Q: The target is an Ecp2 effector domain-containing protein from the fungus Teratosphaeria, possibly just one domain of it. Its sequence is: MGIKTIITAITSMTLSGIASGSPVLAERANTTGFWNTNPNQGEQSCYASDYFKKVDYAVYVGYPWQDFGNSGCGKLQDCIEDAAEADGDWKLSEWGCSSYNGYVEGKVVYITFRASLRGHADGINACLTTAFPSVNGFNCPQY

The starting antibody Fv, numbered sequentially along each chain, is: VH: QVQLQQSDAELVKPGASVKISCKASGYKSRSGEAHWAKQKPEQGLEWIGYIFSKIDLTKYNEKFKGKATLTADKSSSTAYMQLNSLTSEDSAVYFCKRGKASHWGQGTTLTVSS VL: DIQMTQSPASLSVSVGETVTITCRASENTYYSLAWYQQKQGKSPQLLVYAADIVADGVPSRFSGSGSGTQYSLKINSLQSEDFGSYYCQHHNSSLRTFGGGTRLEIK

Modelled complex:
């Protein structure tokens, strides 16, 4: 893995580089700026963890839950599933979408899912951008 | 039976533009997607780009930025690729692929000749 | 960008023999790799995806394997209808780059 890939592709809050196949606290986070479970309104953070042939995503979105809700979650799930079908080689599983129970309830939408292969973040990021038009900078990793 | 029908072969002069279509029948795509590839005679496949129009996503191989423009009708089963400023290096068969990775169009032969 | 080196470029073999075609990537592709068959004058058809999953309708004599930067397509007990060209393709990034191809000729 070249220095260019490390410098240009990864902004990380981790203590070391990417560690394949194992959860390592903070060291494996590929971020869209910083790891943040309580982003301000209009901000977000996306974390991805690499498993054998699979990528687990966790997305925190600074967006009022009452304006998104189960209907927003359903539309977002449909979008990401459609993108997976369009790209042909991957599937979505382990879907979760809810209000995040942090210090500021109702202000963060929390989305989790598993992609069956790497290389599909473009569709995921496009779906997130469509779902949250007031939120900037979705940049979930390709991983 | 799913069919992807591409537009007919084209014979054109250098400097012209062409628009190749790829229409699906018996198949519905919820994302409005198409992938495109180029193949010169007796040579390998070269990826051009893809469009997933329902989510406003288009990606290009850097080699084809400015050469190719991918579009689609969001309400129909038709995807398009426009090729601009044609030269003899653009003479090739162009394929579309739509849906799960099993459906390719028949190819469209483009000949750019003085 | 990930570069794909496919080998051999061409191969001439007899019916009934076993063939292995390899694809080497400049970077780890993490199993995000597919194999296509293209018969002369025809469109490509998917054989294998996710490195080792054989597509529906593909004969069991085809198999894929590999990891990291090196992947293989294996054809056991070659049949006369198997001649043509074979391509790998990665998708470990926003790009979907093909290998250079392998022409398989039947003696």
């Amino acid at each position: 893995m070249g220095i260019k890939t490390i410098i240009t592709a990864i902004t990380s809050m981790t203590l070391s580089g990417i560690a394949s196949g194992s959860p390592v606290l903070a060291e494996r986070a590929n971020t869209t700026g910083f790891w943040n479970t309580n982003p301000n309104q209009g901000e977000q953070s996306c974390y991805a963890s690499d498993y054998f042939k699979k990528v687990d995503y966790a997305v925190y979105v600074g967006y009022p839950w009452q304006d998104f809700g189960n209907s927003g979650c359903g539309k977002l799930q449909d979008c990401i599933e459609d993108a997976a079908e369009a790209d042909g080689d991957w599937k979505l599983s382990e879907w979760g979408c809810s209000s995040y129970n942090g210090y500021v309830e109702g202000k963060v939408v929390y989305i989790t899912f598993r992609a069956s292969l790497r290389g599909h973040a473009d569709g995921i990021n496009a779906c997130l951008t469509t779902a949250f038009p007031s939120v900037n900078g979705f940049n979930c990793p390709q991983y | 039976q799913v069919q992807l029908q591409q537009s007919d072969a084209e014979l054109v002069k250098p400097g012209a533009s062409v628009k190749i279509s790829c229409k699906a029948s018996g198949y519905k795509s919820r994302s409005g997607e198409a992938h495109w590839a180029k193949q010169k005679p007796e040579q390998g496949l070269e990826w051009i780009g893809y469009i997933f129009s329902k989510i406003d996503l288009t990606k290009y191989n850097e080699k084809f930025k400015g050469k190719a423009t991918l579009t689609a009708d969001k309400s129909s089963s038709t995807a398009y690729m426009q090729l601009n400023s044609l030269t003899s290096e653009d003479s090739a068969v162009y394929f579309c692929k739509r849906g799960k990775a099993s459906h390719w169009g028949q190819g469209t032969t483009l000949t750019v000749s003085s | 960008d990930i570069q794909m080196t496919q080998s051999p470029a061409s191969l001439s073999v007899s019916v009934g023999e076993t063939v292995t075609i390899t694809c080497r990537a400049s970077e780890n592709t993490y199993y995000s790799l597919a194999w296509y068959q293209q018969k002369q004058g025809k469109s490509p058809q998917l054989l294998v995806y996710a490195a080792d999953i054989v597509a529906d309708g593909v004969p069991s004599r085809f198999s894929g394997s590999g990891s990291g930067t090196q992947y293989s397509l294996k054809i056991n007990s070659l049949q006369s209808e198997d001649f043509g060209s074979y391509y790998c393709q990665h998708h470990n990034s926003s790009l979907r780059t093909f290998g250079g191809g392998t022409r398989l000729e039947i003696k």

Where is the site?

A: It spans two helical stretches of the target, D78 to A83 and D122 to T130, and loops bearing K53, E85 to W90, L117 to H120, Q142 and Y143. Acidic side chains surround hydrophobic patches. All structures here are models, so every effect on binding is a prediction. Each mutant is compared with the template, the best design so far.

Q: What does light-chain S32A/H91L do?

A: Predicted affinity falls. In the template, S32 in CDR-L1 grazes target R118, and H91 in CDR-L3 rests against target L117. Both replacements remove polar groups, but the mutant has no reliable pose to show whether that matters.

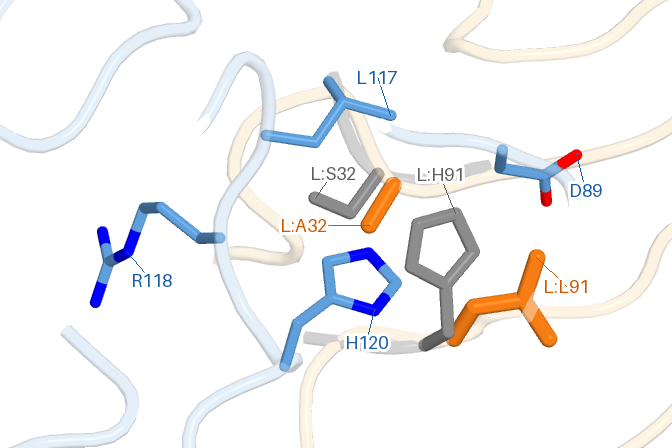
Light-chain S32A/H91L, overlaid on the template pose near target L117 and R118, with old side chains gray, new ones orange and target residues blue. Throughout, dashed lines are the polar contacts of just the one model drawn; the text goes by what most predictions agree on, which may be fewer bonds.

Q: And heavy-chain R30Y/K100Y?

A: The calculation disfavors it. R30 in CDR-H1 forms a salt bridge with target D82, while K100 in CDR-H3 lies near target E85. The mutant's placement is uncertain, but losing positive charge beside an acidic surface is a plausible cost.

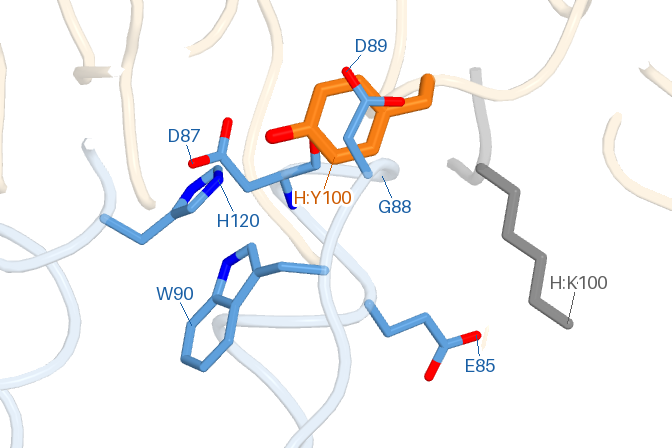
Heavy-chain K100Y, overlaid on the template pose near target E85, D87 and W90.

Q: What about light-chain S32N/D52E?

A: Computed binding goes down sharply, with no dependable pose. D52 in CDR-L2 pairs with target K53. Glutamate keeps the charge but reaches farther, and asparagine adds bulk near target R118. Either could disturb the fit.

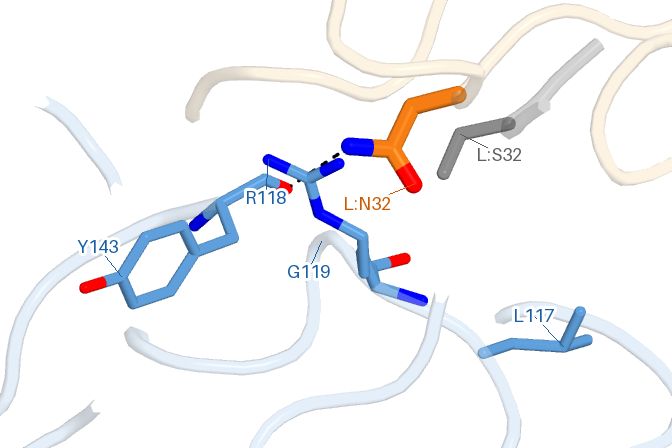
Light-chain S32N beside target L117, R118 and G119.

Q: How does heavy-chain Y50G/light-chain S93M fare?

A: It is strongly disfavored by the calculation. Y50 in CDR-H2 only brushes target D122, as S93 in CDR-L3 does target G119 and Q142. Such slight contacts don't explain the result, and no convincing pose emerges. The tyrosine might support the antibody's own loops.

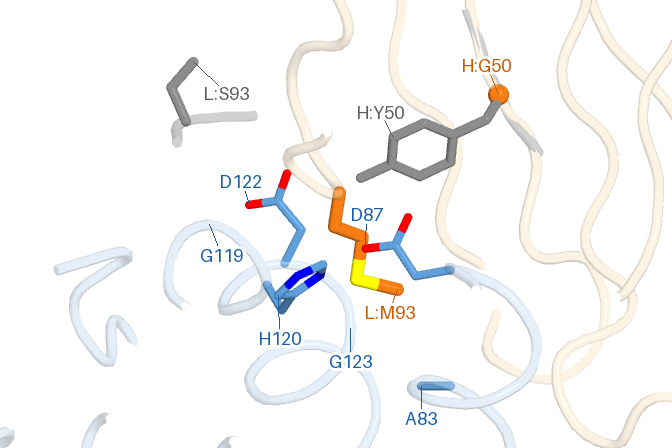
Heavy-chain Y50G/light-chain S93M, overlaid on the template pose near target G119 and D122.

Q: Heavy-chain I55W/light-chain D52M?

A: Predicted affinity falls steeply, and the pose is unresolved. I55 in CDR-H2 sits against target C79, A126 and C127, where tryptophan may be too large. Methionine also cannot keep D52's salt bridge to target K53.

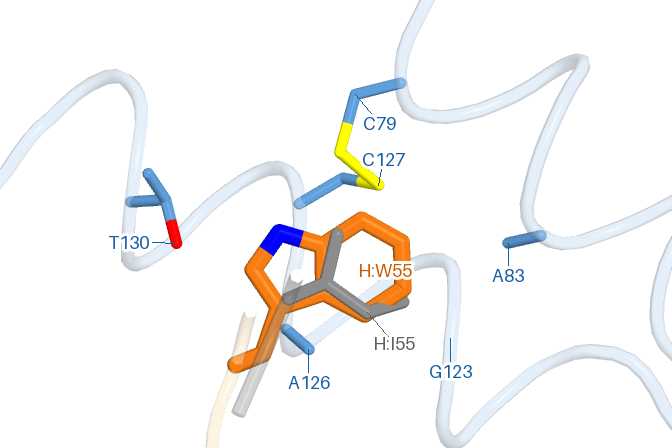
Heavy-chain I55W near target C79, A126 and C127.

Q: What happens with light-chain Y31F/S93T?

A: Computed binding holds about level. F31 in CDR-L1 lies against target K53 as tyrosine does, suggesting the hydroxyl is dispensable, and T93 stays peripheral. Heavy-chain E33 loses touch with target A86, and light-chain R96 its hydrogen bond to target G119, without evident cost.

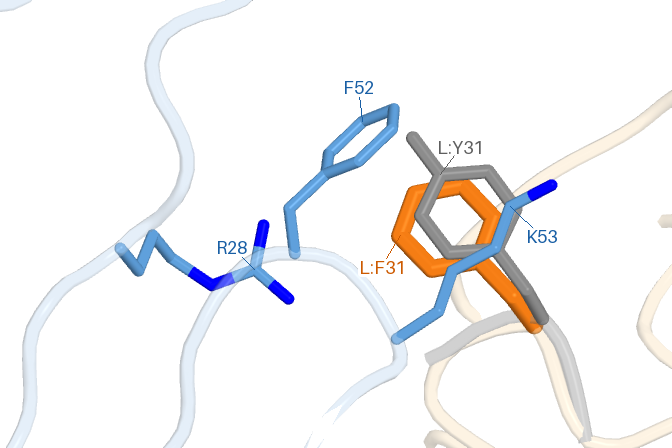
Light-chain Y31F beside target F52 and K53.

Q: And light-chain Y30W/S93A?

A: Predicted affinity hardly moves. W30 in CDR-L1 preserves tyrosine's packing against target R118, a natural partner for aromatic rings. A93 gains a backbone hydrogen bond with target Y143, to no clear benefit.

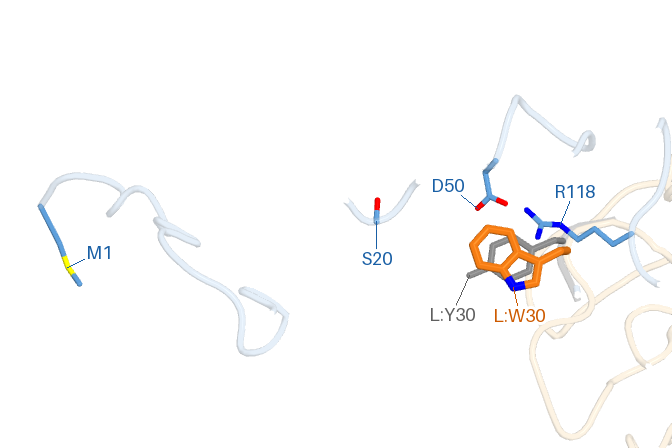
Light-chain Y30W beside target R118.

Q: What of light-chain S32W/A50Y?

A: It is expected to reduce affinity greatly. The template's A50, in CDR-L2, hydrogen-bonds to target K53 through its backbone, and S32 adjoins target R118. Large rings may crowd these spots, though the mutant cannot be placed reliably.

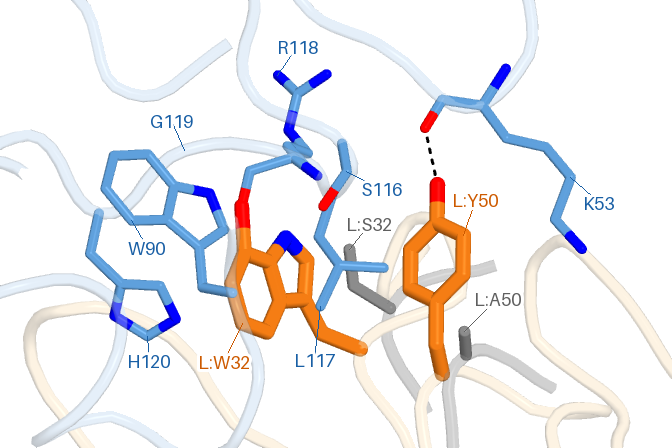
Light-chain S32W/A50Y near target K53, W90 and R118.

Q: Heavy-chain E33V/light-chain H91T?

A: The calculation has no real preference. V33 in CDR-H1 keeps glutamate's contact with target A86, and T91 trades packing on target L117 for a hydrogen bond to target D89. Light-chain A50, N92 and R96 lose hydrogen bonds, so gains and losses may cancel.

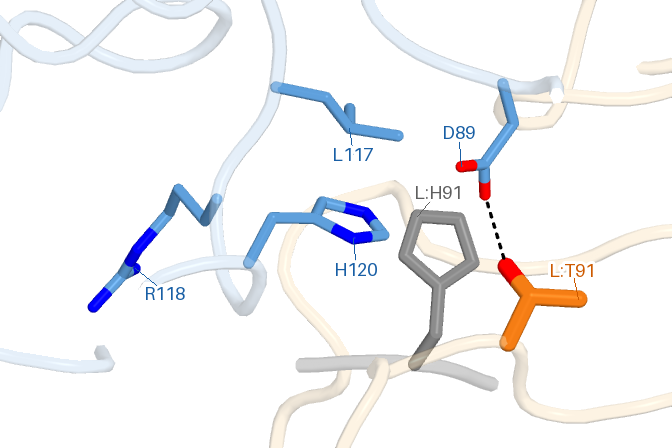
Light-chain H91T near target D89 and L117.

Q: How about heavy-chain Y50A/light-chain S94D?

A: Computed binding drops a long way, leaving no trustworthy pose. S94 in CDR-L3 hydrogen-bonds to target D122, which would probably repel an aspartate. Heavy-chain Y50 is also removed again, so either mutation could be responsible.

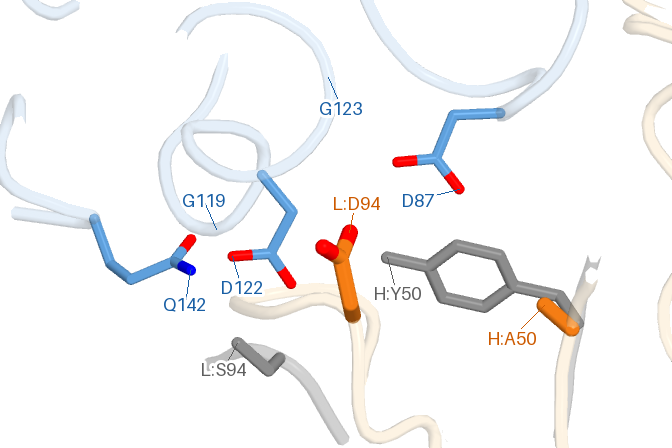
Heavy-chain Y50A/light-chain S94D, overlaid on the template pose near target D122 and Q142.

Q: What does light-chain Y31D/N92Y do?

A: Predicted affinity is essentially unchanged, although the pose shifts. D31 replaces packing against target K53 with a salt bridge. In CDR-L3, Y92 gives up asparagine's hydrogen bond to target R118, lies against target R118, Q142 and Y143, and hydrogen-bonds to the target backbone. Extra contacts need not improve a prediction.

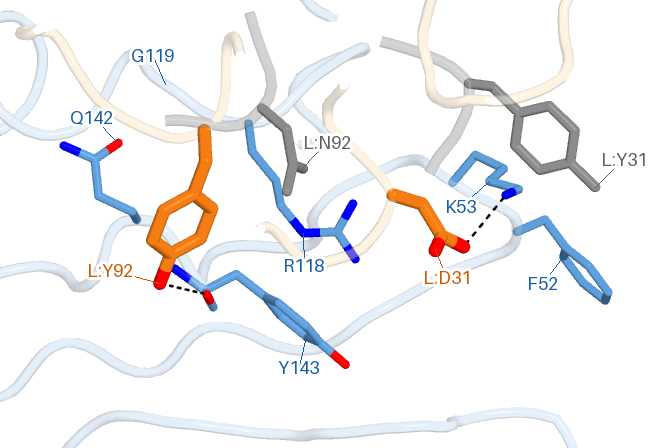
Light-chain Y31D/N92Y near target K53, R118 and Y143.

Q: And heavy-chain R30I/light-chain S94N?

A: Little change in affinity is expected. I30 loses arginine's salt bridge to target D82 and finds no stable partner, but heavy-chain S31 now hydrogen-bonds to that aspartate. N94 keeps the bond to target D122 and adds another to target Q142. These gains may compensate.

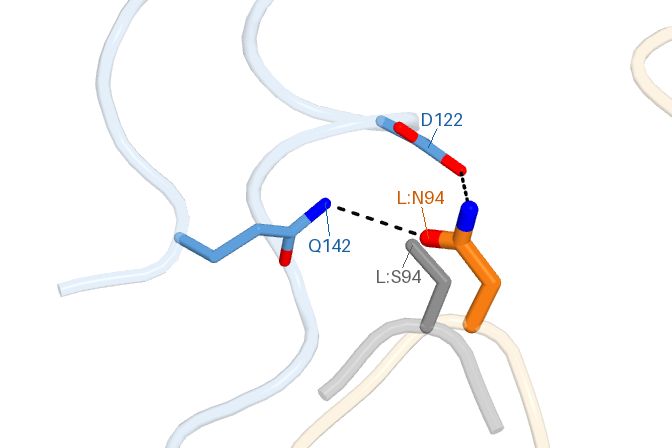
Light-chain S94N beside target D122 and Q142.

Q: What about heavy-chain E33Y/light-chain Y49I?

A: Predicted affinity rises greatly, and this mutant becomes the template. Where E33 touches target A86, Y33 packs against target A83, E85 and H120 and hydrogen-bonds to the A83 backbone. Framework position 49 switches from target D89 to L117, a hydrophobic match for isoleucine.

Heavy-chain K54 gains a salt bridge to target D78, and heavy-chain K100 engages target E85 and L117, while light-chain R96 loses its salt bridge to target D87. Since the E33V mutant is neutral, removing charge seems insufficient. The tyrosine's contacts may help, but neither mutation is tested alone.

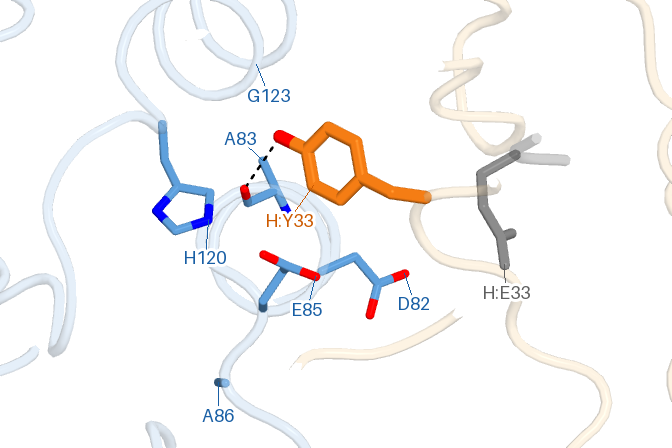
Heavy-chain E33Y among target A83, E85, A86 and H120.

Q: On that template, what does light-chain I49Y/N92Y do?

A: Computed binding goes down. The restored Y49 still meets target L117, while Y92 exchanges the hydrogen bond to target R118 for contacts with target G119 and Y143. Heavy-chain K100 loses its bond to target E85, and light-chain A50 its bond to target K53. N92Y appears in a neutral mutant earlier, hinting at position 49, though the background differs.

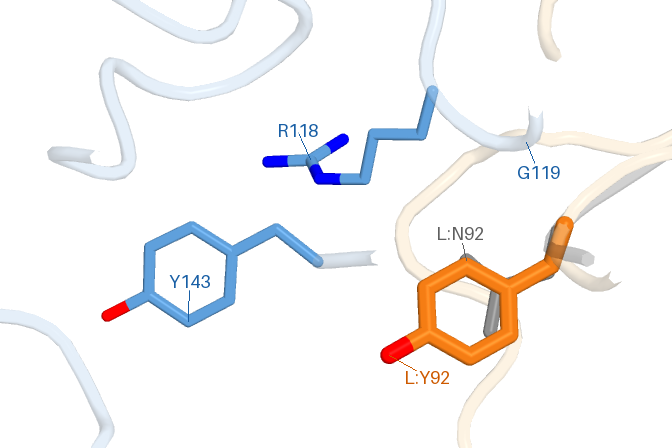
Light-chain N92Y near target R118, G119 and Y143, with the template overlaid on the new pose.

Q: Heavy-chain Y33F/light-chain S32L?

A: The calculation disfavors it heavily. Lacking the hydroxyl, F33 cannot bond to the backbone of target A83 and settles on target A86, while L32 presses against target R118. The pose shifts, and the recently gained contacts of heavy-chain K54 and K100 disappear. The hydroxyl may anchor the arrangement, but every mutant altering light-chain S32 also does poorly in the predictions.

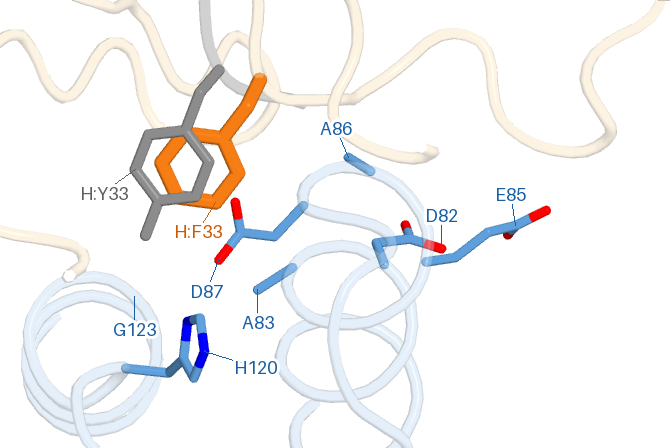
Heavy-chain Y33F near target A83, E85 and A86.

Q: How does light-chain Y30V/Y31K fare?

A: It is expected to reduce affinity. V30 still touches target R118, but K31 abandons tyrosine's packing on target F52 and K53. Since mutants with phenylalanine or aspartate here are neutral, repulsion from K53 is a reasonable guess. New contacts from heavy-chain R30 to target E81 and W90 apparently don't compensate.

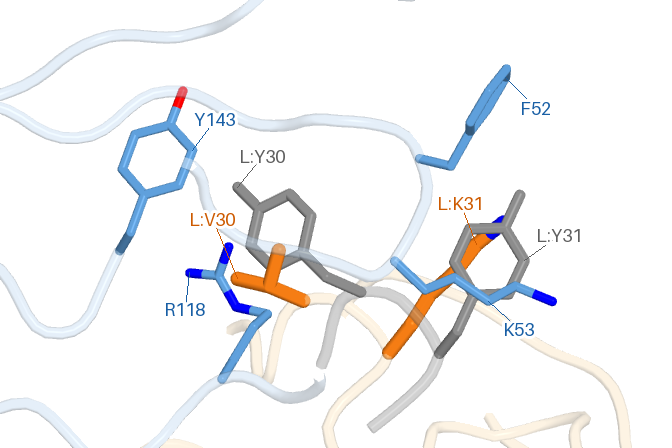
Light-chain Y30V/Y31K beside target F52, K53 and R118.

Q: And heavy-chain I55V/light-chain H91Q?

A: Predicted affinity rises, making this the template. V55 keeps target A126 and C127 but releases C79, and Q91, like the histidine in this background, only skims target R118 and G119. Heavy-chain R30 gains a salt bridge to target E81, heavy-chain S31 a hydrogen bond to target E85, and heavy-chain F52 packing on target G123. Light-chain A50 and N92 lose hydrogen bonds. The smaller valine may let the heavy chain settle better, though the two mutations cannot be separated.

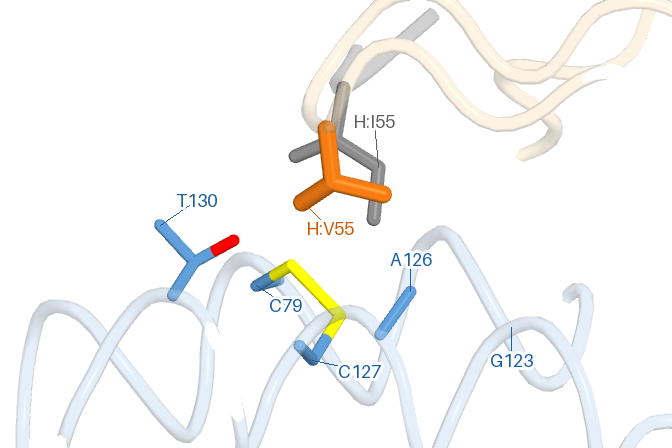
Heavy-chain I55V near target C79, A126 and C127.

Q: Which design is best overall?

A: That one, carrying heavy-chain E33Y/I55V and light-chain Y49I/H91Q. Its interface is modeled with confidence, and the calculation strongly favors it over the start. Its sequence is: VH: QVQLQQSDAELVKPGASVKISCKASGYKSRSGYAHWAKQKPEQGLEWIGYIFSKVDLTKYNEKFKGKATLTADKSSSTAYMQLNSLTSEDSAVYFCKRGKASHWGQGTTLTVSS VL: DIQMTQSPASLSVSVGETVTITCRASENTYYSLAWYQQKQGKSPQLLVIAADIVADGVPSRFSGSGSGTQYSLKINSLQSEDFGSYYCQHQNSSLRTFGGGTRLEIK

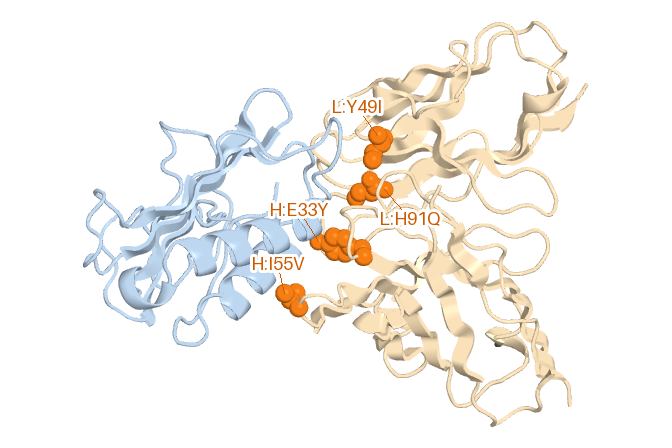
The final complex, with the target pale blue, the binder pale orange and side chains that differ from the start as orange spheres.

Q: What does this target want from a binder?

A: The predictions favor positive charge facing its acidic residues. Heavy-chain R30 and K54 cover the target's D78 to D82 stretch, heavy-chain K59 meets target D122, and heavy-chain K100 meets target D87, though R30 can be replaced in one mutant. They also favor a hydrogen-bonding aromatic at heavy-chain 33 against target A83, and a compact hydrophobic residue at heavy-chain 55 against target A126 and C127, alongside the ring of heavy-chain F52.

On the light chain, they favor an aromatic at 30 against target R118, aspartate at 52 for target K53, a neutral hydrogen-bonding residue at 94 for target D122, and isoleucine at 49, which ends up against target W90. Light-chain 91 accommodates polar threonine or glutamine.

The disfavored mutants suggest avoiding like charges opposite target D122 or K53, large rings at heavy-chain 55 or light-chain 50, and replacement of light-chain S32, light-chain D52 or heavy-chain Y50. Each of these lessons comes from paired mutations and remains an inference.